Mutational analysis of a minibinder designed against xanthine phosphoribosyltransferase

The target was xanthine phosphoribosyltransferase from Oceanospirillales, modelled with this sequence: MAEAADHQGSYHQEMHISWEEFHRDARALAEMLKDREWKGMLAITRGGLGPATVLSRELDITHVDTICITSYDHQDQGELQLLKSISLEDGGEGWLVVDDLVDTGKTIQLVKEILPQAHVAALYAKPKGEDMADTYLTRVDQKCWVFFPWEE

The starting binder had this 63-residue sequence: MSLKEMIELLEKALASKLTKEQYKAVINKAYDNYDPDEIDESTAADDDLFKRLMKKLIRKARQ

This is the structural model for those sequences.
Amino acid sequence: MAEAADHQGSYHQEMHISWEEFHRDARALAEMLKDREWKGMLAITRGGLGPATVLSRELDITHVDTICITSYDHQDQGELQLLKSISLEDGGEGWLVVDDLVDTGKTIQLVKEILPQAHVAALYAKPKGEDMADTYLTRVDQKCWVFFPWEE
Amino acid sequence: MSLKEMIELLEKALASKLTKEQYKAVINKAYDNYDPDEIDESTAADDDLFKRLMKKLIRKARQ
């Protein structure tokens, strides 16, 4: 399958990201974040784990943890549930929260309710959720399906 | 079609052995009914599940 130079494959409804493209993009995102010292990093699981791997090394952040948010908690309530977090001072000031893609922004909305001072970064953001990301590398069309290399 | 009804549609399709064209038809039907503007706190988890199921179905349609 042919791959577009801007992370879009040969099909206009899907974008398939290679490991090499992912690494390049994560490093580019890290460059956008280097003007500041970070106290630590939180990956939103699972999507944030890949970017966090690269970003923690590029930004020299050694305190890396996760936020675990689930879509199912046995009750079929339709609400996202926070399963695991970390207690941070000052609403997370100085902390970097990382995800791979911000779609509708509802995951980030939950994160910001508990960490209102944390900085949220993502590789890609769609129009519906882009205002929830404090930093993102590339805007992606709302109807585009993004497949990260660990999802292939 | 509601989000929960779309999820049921996708789950049935994933449990079936369909042709590539049949998988594509299910994908298109679900996506034509999907409205990201209607997602709120009460449906955010269903939205997440819907997207995960859609990705699984899209992969099956490619194989």

All structures were predicted, and all changes in binding were computed from those structures rather than measured.

The binder mutation S42->N left predicted affinity essentially unchanged from the starting design, which remained the baseline. S42, in the loop joining the binder's second and third helices, only grazed target G78 and E79, and asparagine did the same, which probably explains why the exchange was tolerated. Elsewhere, binder R62 lost its salt bridge with target E14 at no evident cost.

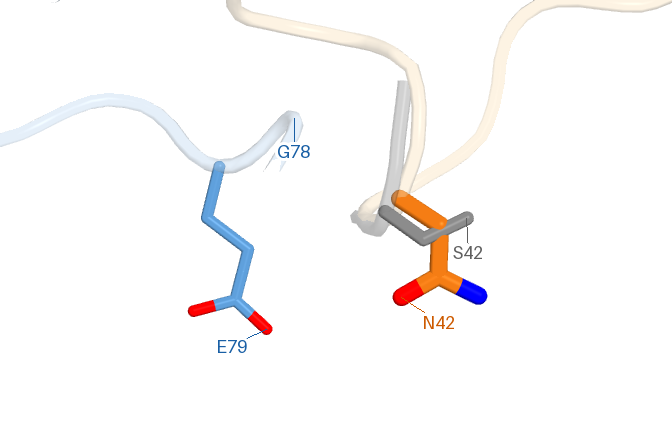
Binder mutation S42->N beside target G78 and E79, with the old side chain in gray, the new one in orange and target residues in blue. Each close-up shows one of several predicted models, with close polar atoms joined by dashes; the text counts only contacts that most of the models share.

With I39->H, in the same loop, the modelled interaction became much weaker. Binder I39 had rested against target K106, whose long methylene chain offers a surface suited to an aliphatic partner. The variant could not be placed reliably on the target, so its contacts were unknown, although a polar imidazole ring was plausibly a poor substitute for isoleucine.

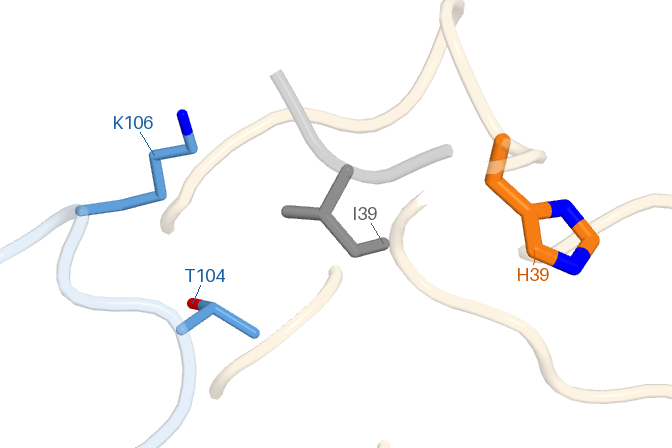
I39->H with target T104 and K106, the variant superimposed on the baseline pose.

I39->F decreased predicted affinity. The phenylalanine lay against target T104 and K128, whereas isoleucine had contacted target K106. Hydrophobicity alone therefore seemed insufficient at binder position 39. Both ring-bearing replacements fared worse than the original, suggesting that the loop was better served by a compact, branched side chain, and I39 was retained.

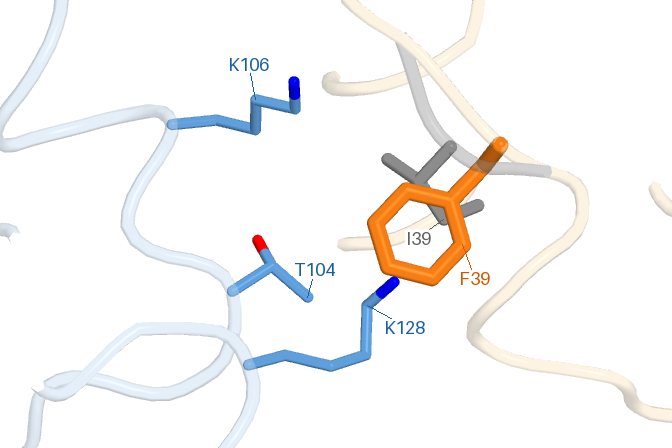
I39->F with target T104, K106 and K128.

The combination S42->N + T43->S + A44->S was computed to be unfavorable. Binder N42 again stayed at the fringe of the interface, while S43 lost the backbone-to-backbone hydrogen bond that T43 had made with target G78. At the start of the binder's third helix, S44 preserved alanine's backbone bond to target G78 and its packing against L80 and K106, and added a hydrogen bond to the L80 backbone. Binder D48 also gained contact with target L80. These additions apparently did not offset the disturbance to the loop. Since S42->N had been neutral alone, the changes at 43 and 44 were the likelier causes, but they could not be separated.

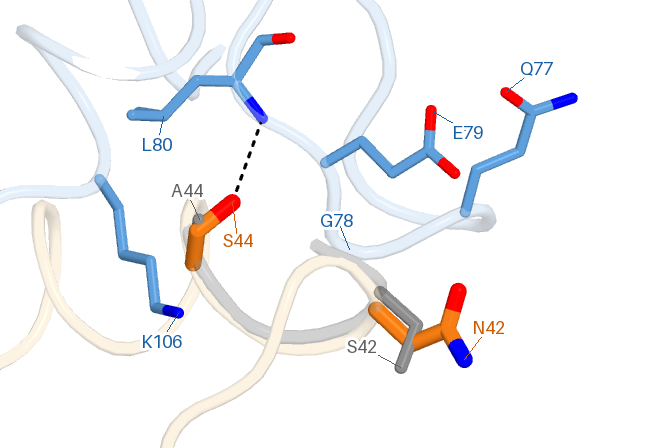
A44->S and S42->N with target Q77, G78, E79, L80 and K106.

Predicted affinity fell sharply with D37->K + A44->Q + A45->E, and no dependable binding pose emerged. In the baseline, binder loop residue D37 formed a salt bridge with target K128, so lysine would have put like charges together. Binder A44 and A45 both lay against target L80 and bonded through their backbones to G78, a close approach that longer side chains could obstruct. Any of the three mutations might have contributed.

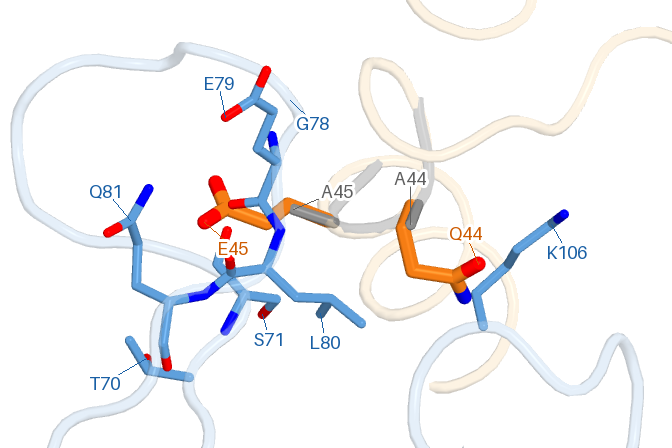
A45->E and A44->Q superimposed on the baseline pose, near target S71, G78, E79, L80 and K106.

D48->T, in the third helix, had no appreciable effect on the modelled interaction and was not adopted. Binder D48 had packed against target S71 and hydrogen-bonded to it, whereas threonine only brushed S71 and L80. The hydrogen bond from binder R52 to target S71 disappeared as well. These polar contacts appeared to contribute little, perhaps because they merely replaced bonds to water.

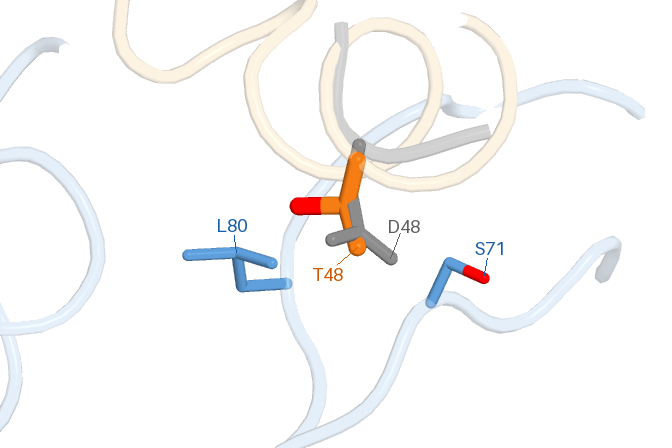
D48->T with target S71 and L80.

The variant Y31->R + S42->A + L49->E was computed to be strongly unfavorable. Y31, on the binder's second helix, had packed against target W145 and hydrogen-bonded to the backbone of K143. Binder S42 had been peripheral, and L49, on the third helix, had no persistent target contact. The variant's position on the target was too uncertain to assign new contacts. Arginine may have suited the W145 surface poorly, or replacing leucine with a charge may have disturbed the binder's own packing, but neither effect was isolated.

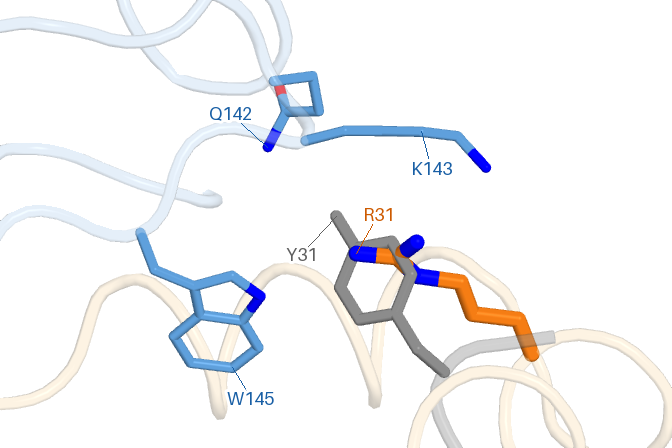
Y31->R superimposed on the baseline pose, with target Q142, K143 and W145.

The loop mutation D40->W weakened the modelled interaction. Binder D40 had made glancing contact with target K106, and tryptophan found no stable partner on the target. Nearby, binder P36 gained packing against target Q142 and binder S42 hydrogen-bonded to target K106, but binder A45 lost both its backbone bond to target G78 and its contact with L80. The bulky ring may have rearranged the loop at the expense of the more useful A45 contacts.

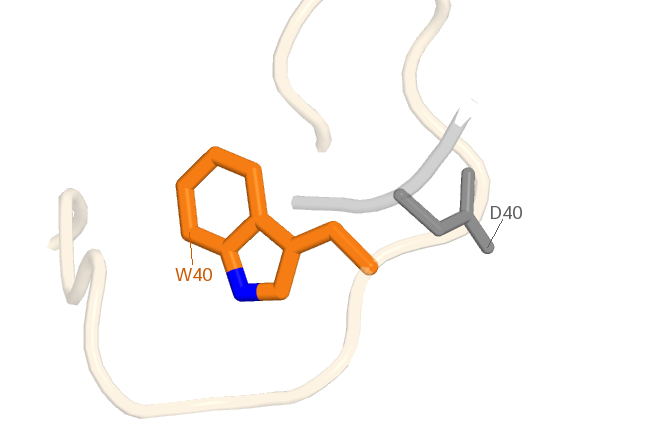
D40->W with the baseline binder superimposed on the variant's pose and no target residue near enough to be drawn.

A45->D caused a large decrease in predicted affinity. Binder A45 had nestled among target S71, G78, E79 and L80, with its backbone bonded to G78, and the aspartate variant yielded no trustworthy pose. A carboxylate in this confined space would probably be crowded, poorly hydrated and close to the negative charge of target E79. The result also suggested that A45->E could have been enough to impair the earlier triple variant.

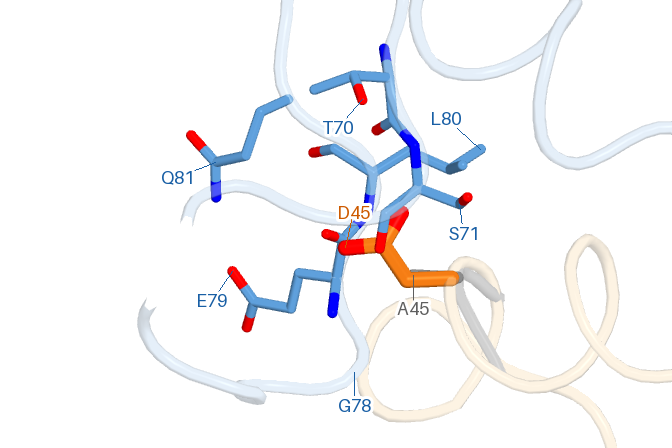
A45->D superimposed on the baseline pose, among target T70, S71, G78, E79, L80 and Q81.

Predicted affinity increased with R59->I, which became the new baseline. Near the end of the binder's third helix, R59 had hydrogen-bonded to the backbone of target E151. Isoleucine gave up that bond and packed against target F147, a ring that binder K55 and I58 had already contacted in the starting design. Extending this nonpolar patch was apparently worth more than a hydrogen bond from a long, flexible side chain.

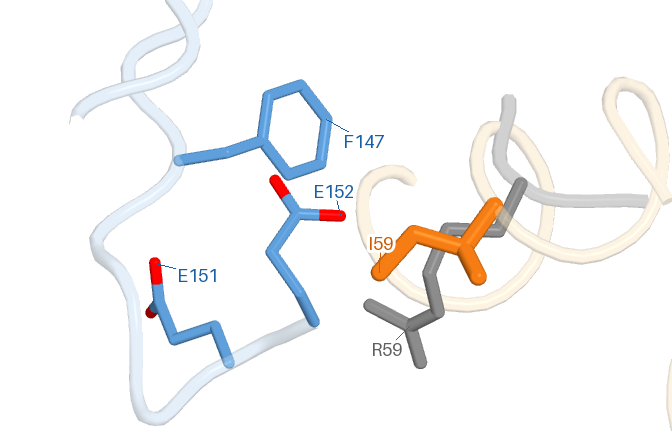
R59->I with target F147, E151 and E152.

On the I59 baseline, N28->Y + D32->N + D48->P made the modelled interaction far weaker. In the binder's second helix, position 28 went from skimming target S10 to packing against Y11, while position 32 had no lasting contact before or after. Binder D48 only lightly touched target S71 and L80 in this baseline, and proline packed against S71. The whole pose shifted. Binder D37 lost its salt bridge with target K128, and binder A44 lost its hold on target G78 and L80. Binder L3 met target Q77, and binder D46 hydrogen-bonded to target T104 but approached the like charge of D103. Proline lacks a backbone amide hydrogen and could have distorted the third helix, although it was not tested alone.

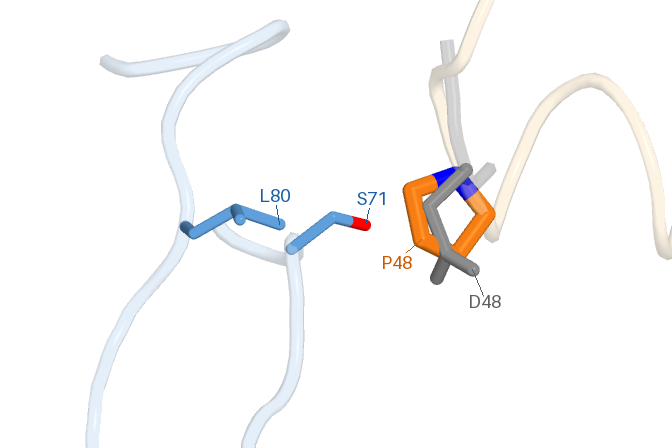
D48->P with target S71 and L80.

Y31->N was computed to be favorable and joined I59 in the baseline. In the preceding baseline, binder Y31 had lain against target Y11, H12, K143 and W145. The smaller asparagine kept contact with Y11 and formed a hydrogen bond to W145. A short, neutral amide may have fitted between these aromatic target residues more easily than another large ring, while supplying a directional polar contact.

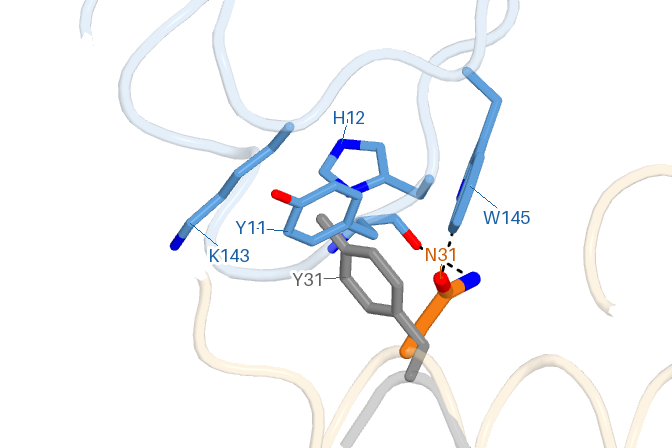
Y31->N with target Y11, H12, K143 and W145.

A steep drop in predicted affinity followed N31->D + P36->F + R62->Q. Binder D31 packed against and hydrogen-bonded to target H12, replacing asparagine's contacts with Y11 and W145. Binder loop residue P36 had only skirted target T104, K128 and Q142, whereas phenylalanine lay against H12, K143 and W145. Binder position 62 switched its hydrogen bond from target H16 to E14. Elsewhere, binder D37 gained a backbone hydrogen bond to target K128, but the bonds from binder E41 to target Q109 and from binder D48 to target S71 were lost. Removing the N31 contacts or proline's restraint on the loop might have been responsible, but the individual effects were unresolved.

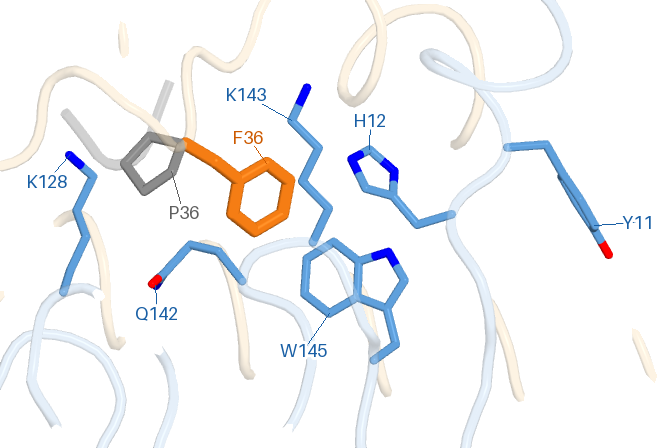
P36->F with target Y11, H12, K128, Q142, K143 and W145.

K55->Y, in the third helix, greatly weakened the modelled interaction. Binder K55 had laid its aliphatic portion across target W145 and F147, hydrogen-bonded to the V146 backbone and formed a salt bridge with E151. Tyrosine kept the packing and the hydrogen bond, and also packed against V146, but could not supply the salt bridge. Binder K51 also lost packing against target D103. Because so much else was preserved, the positive charge near target E151 was probably important, although the ring's bulk may also have mattered.

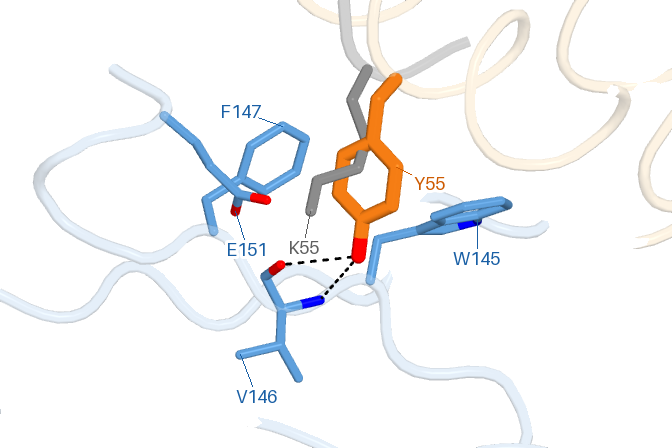
K55->Y with target W145, V146, F147 and E151.

D32->N alone was computed to be roughly neutral, and the baseline was kept. On the binder's second helix, D32 had been in marginal contact with target S10, and asparagine made no consistent contact. The charge at this outlying position seemed dispensable, which made it an unlikely cause of the earlier decrease with N28->Y + D32->N + D48->P.

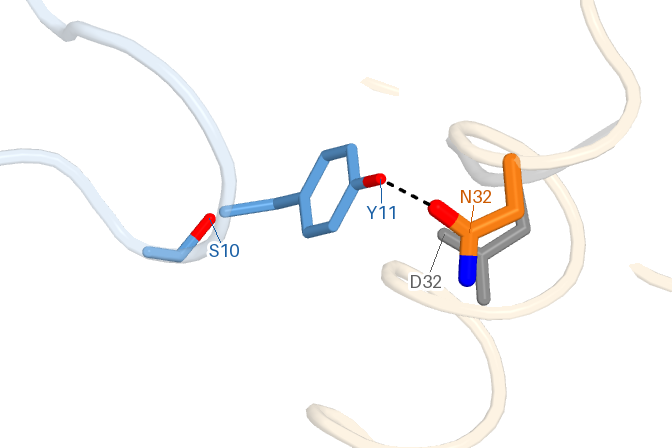
D32->N with target S10 and Y11.

With D40->E, predicted affinity stayed about the same, and the mutation was not carried forward. Either acidic side chain only just reached target K106, and binder P36 gained packing against target Q142 without evident benefit. This loop position thus tolerated a modest extension that preserved its charge, in contrast to the large aromatic replacement.

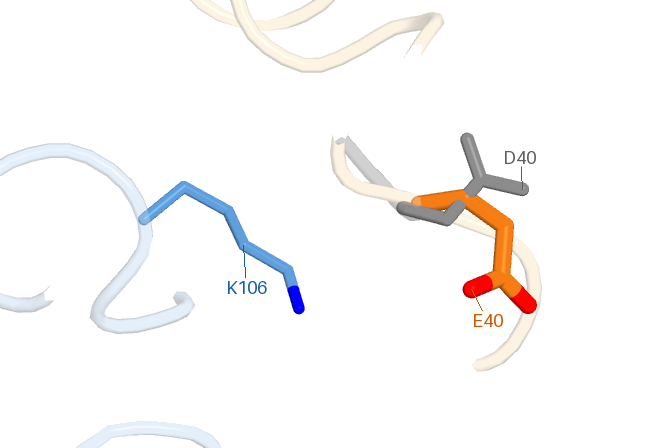
D40->E with target K106.

K51->R made the modelled interaction neither clearly stronger nor weaker, so lysine was retained. From the binder's third helix, both residues formed a salt bridge with target D103 and packed against D103 and W145. Contact between binder P36 and target Q142 appeared here too. The site seemed to accept either long, positively charged side chain.

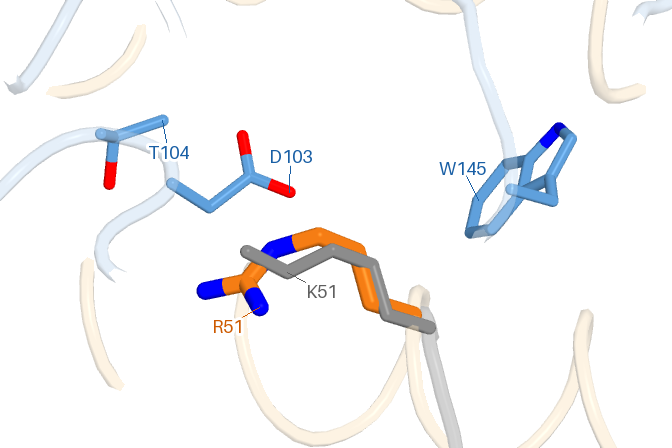
K51->R with target D103, T104 and W145.

The third-helix combination D46->E + M54->I + R62->H increased predicted affinity and became the baseline. Binder E46 packed against target G78, which the shorter aspartate had scarcely reached. Binder I54 maintained methionine's contact with target W145 using a less flexible, branched side chain. Binder H62 hydrogen-bonded to target E14, replacing arginine's bond and packing with H16. Elsewhere, binder E11 gained a hydrogen bond to target H74 and binder Y34 packed against target W145, while packing was lost between binder K51 and target D103 and between binder K55 and target W145. No single mutation could be credited, and a bond from position 62 to target E14 had also appeared in the unfavorable Q62 variant.

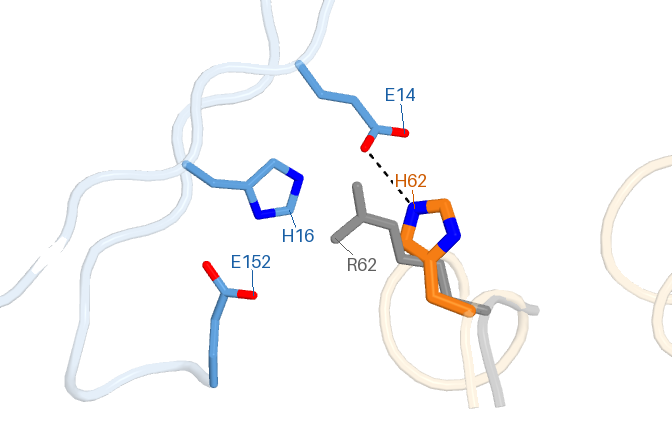
R62->H with target E14, H16 and E152.

The best design overall carried Y31->N + D46->E + M54->I + R59->I + R62->H. Its interface was predicted with confidence, and its modelled interaction was much stronger than that of the starting binder.

Its sequence was: MSLKEMIELLEKALASKLTKEQYKAVINKANDNYDPDEIDESTAAEDDLFKRLIKKLIIKAHQ

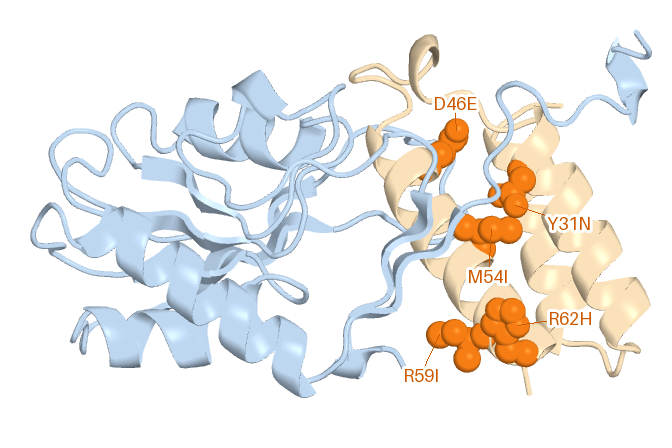
The final complex, with the target in pale blue, the binder in pale orange and side chains that differ from the starting design as orange spheres.

Taken together, the predictions favored a binder whose third helix covered target W145 and F147 with nonpolar side chains. Binder F50, I54, I58 and I59 formed that surface, assisted by Y34, although only I59 was shown to help on its own. Beside this patch, the predictions favored long, positively charged side chains facing target acids, with lysine or arginine at binder position 51 for D103 and lysine at 55 for E151. At binder position 31, a small neutral amide that contacted target Y11 and hydrogen-bonded to W145 was preferred to tyrosine. The other main anchor appeared to be binder A44 and A45, whose small side chains allowed backbone bonding to target G78 and close packing against L80. The best design also paired binder D37 with target K128, binder E41 with target Q109 and binder H62 with target E14, though none of these positions was mutated alone.

The predictions disfavored an acidic side chain at binder position 45, tyrosine in place of K55, and rings at loop positions 39 and 40, even though neither loop residue was a principal contact in the final complex. Proline at 48 and charge reversal at 37 were suspect, but were seen only in combinations. Modest polar exchanges at binder positions 32, 40, 42 and 48 changed little, and additional contacts did not raise predicted affinity when they came at the cost of backbone bonding to target G78 or the salt bridge with target E151.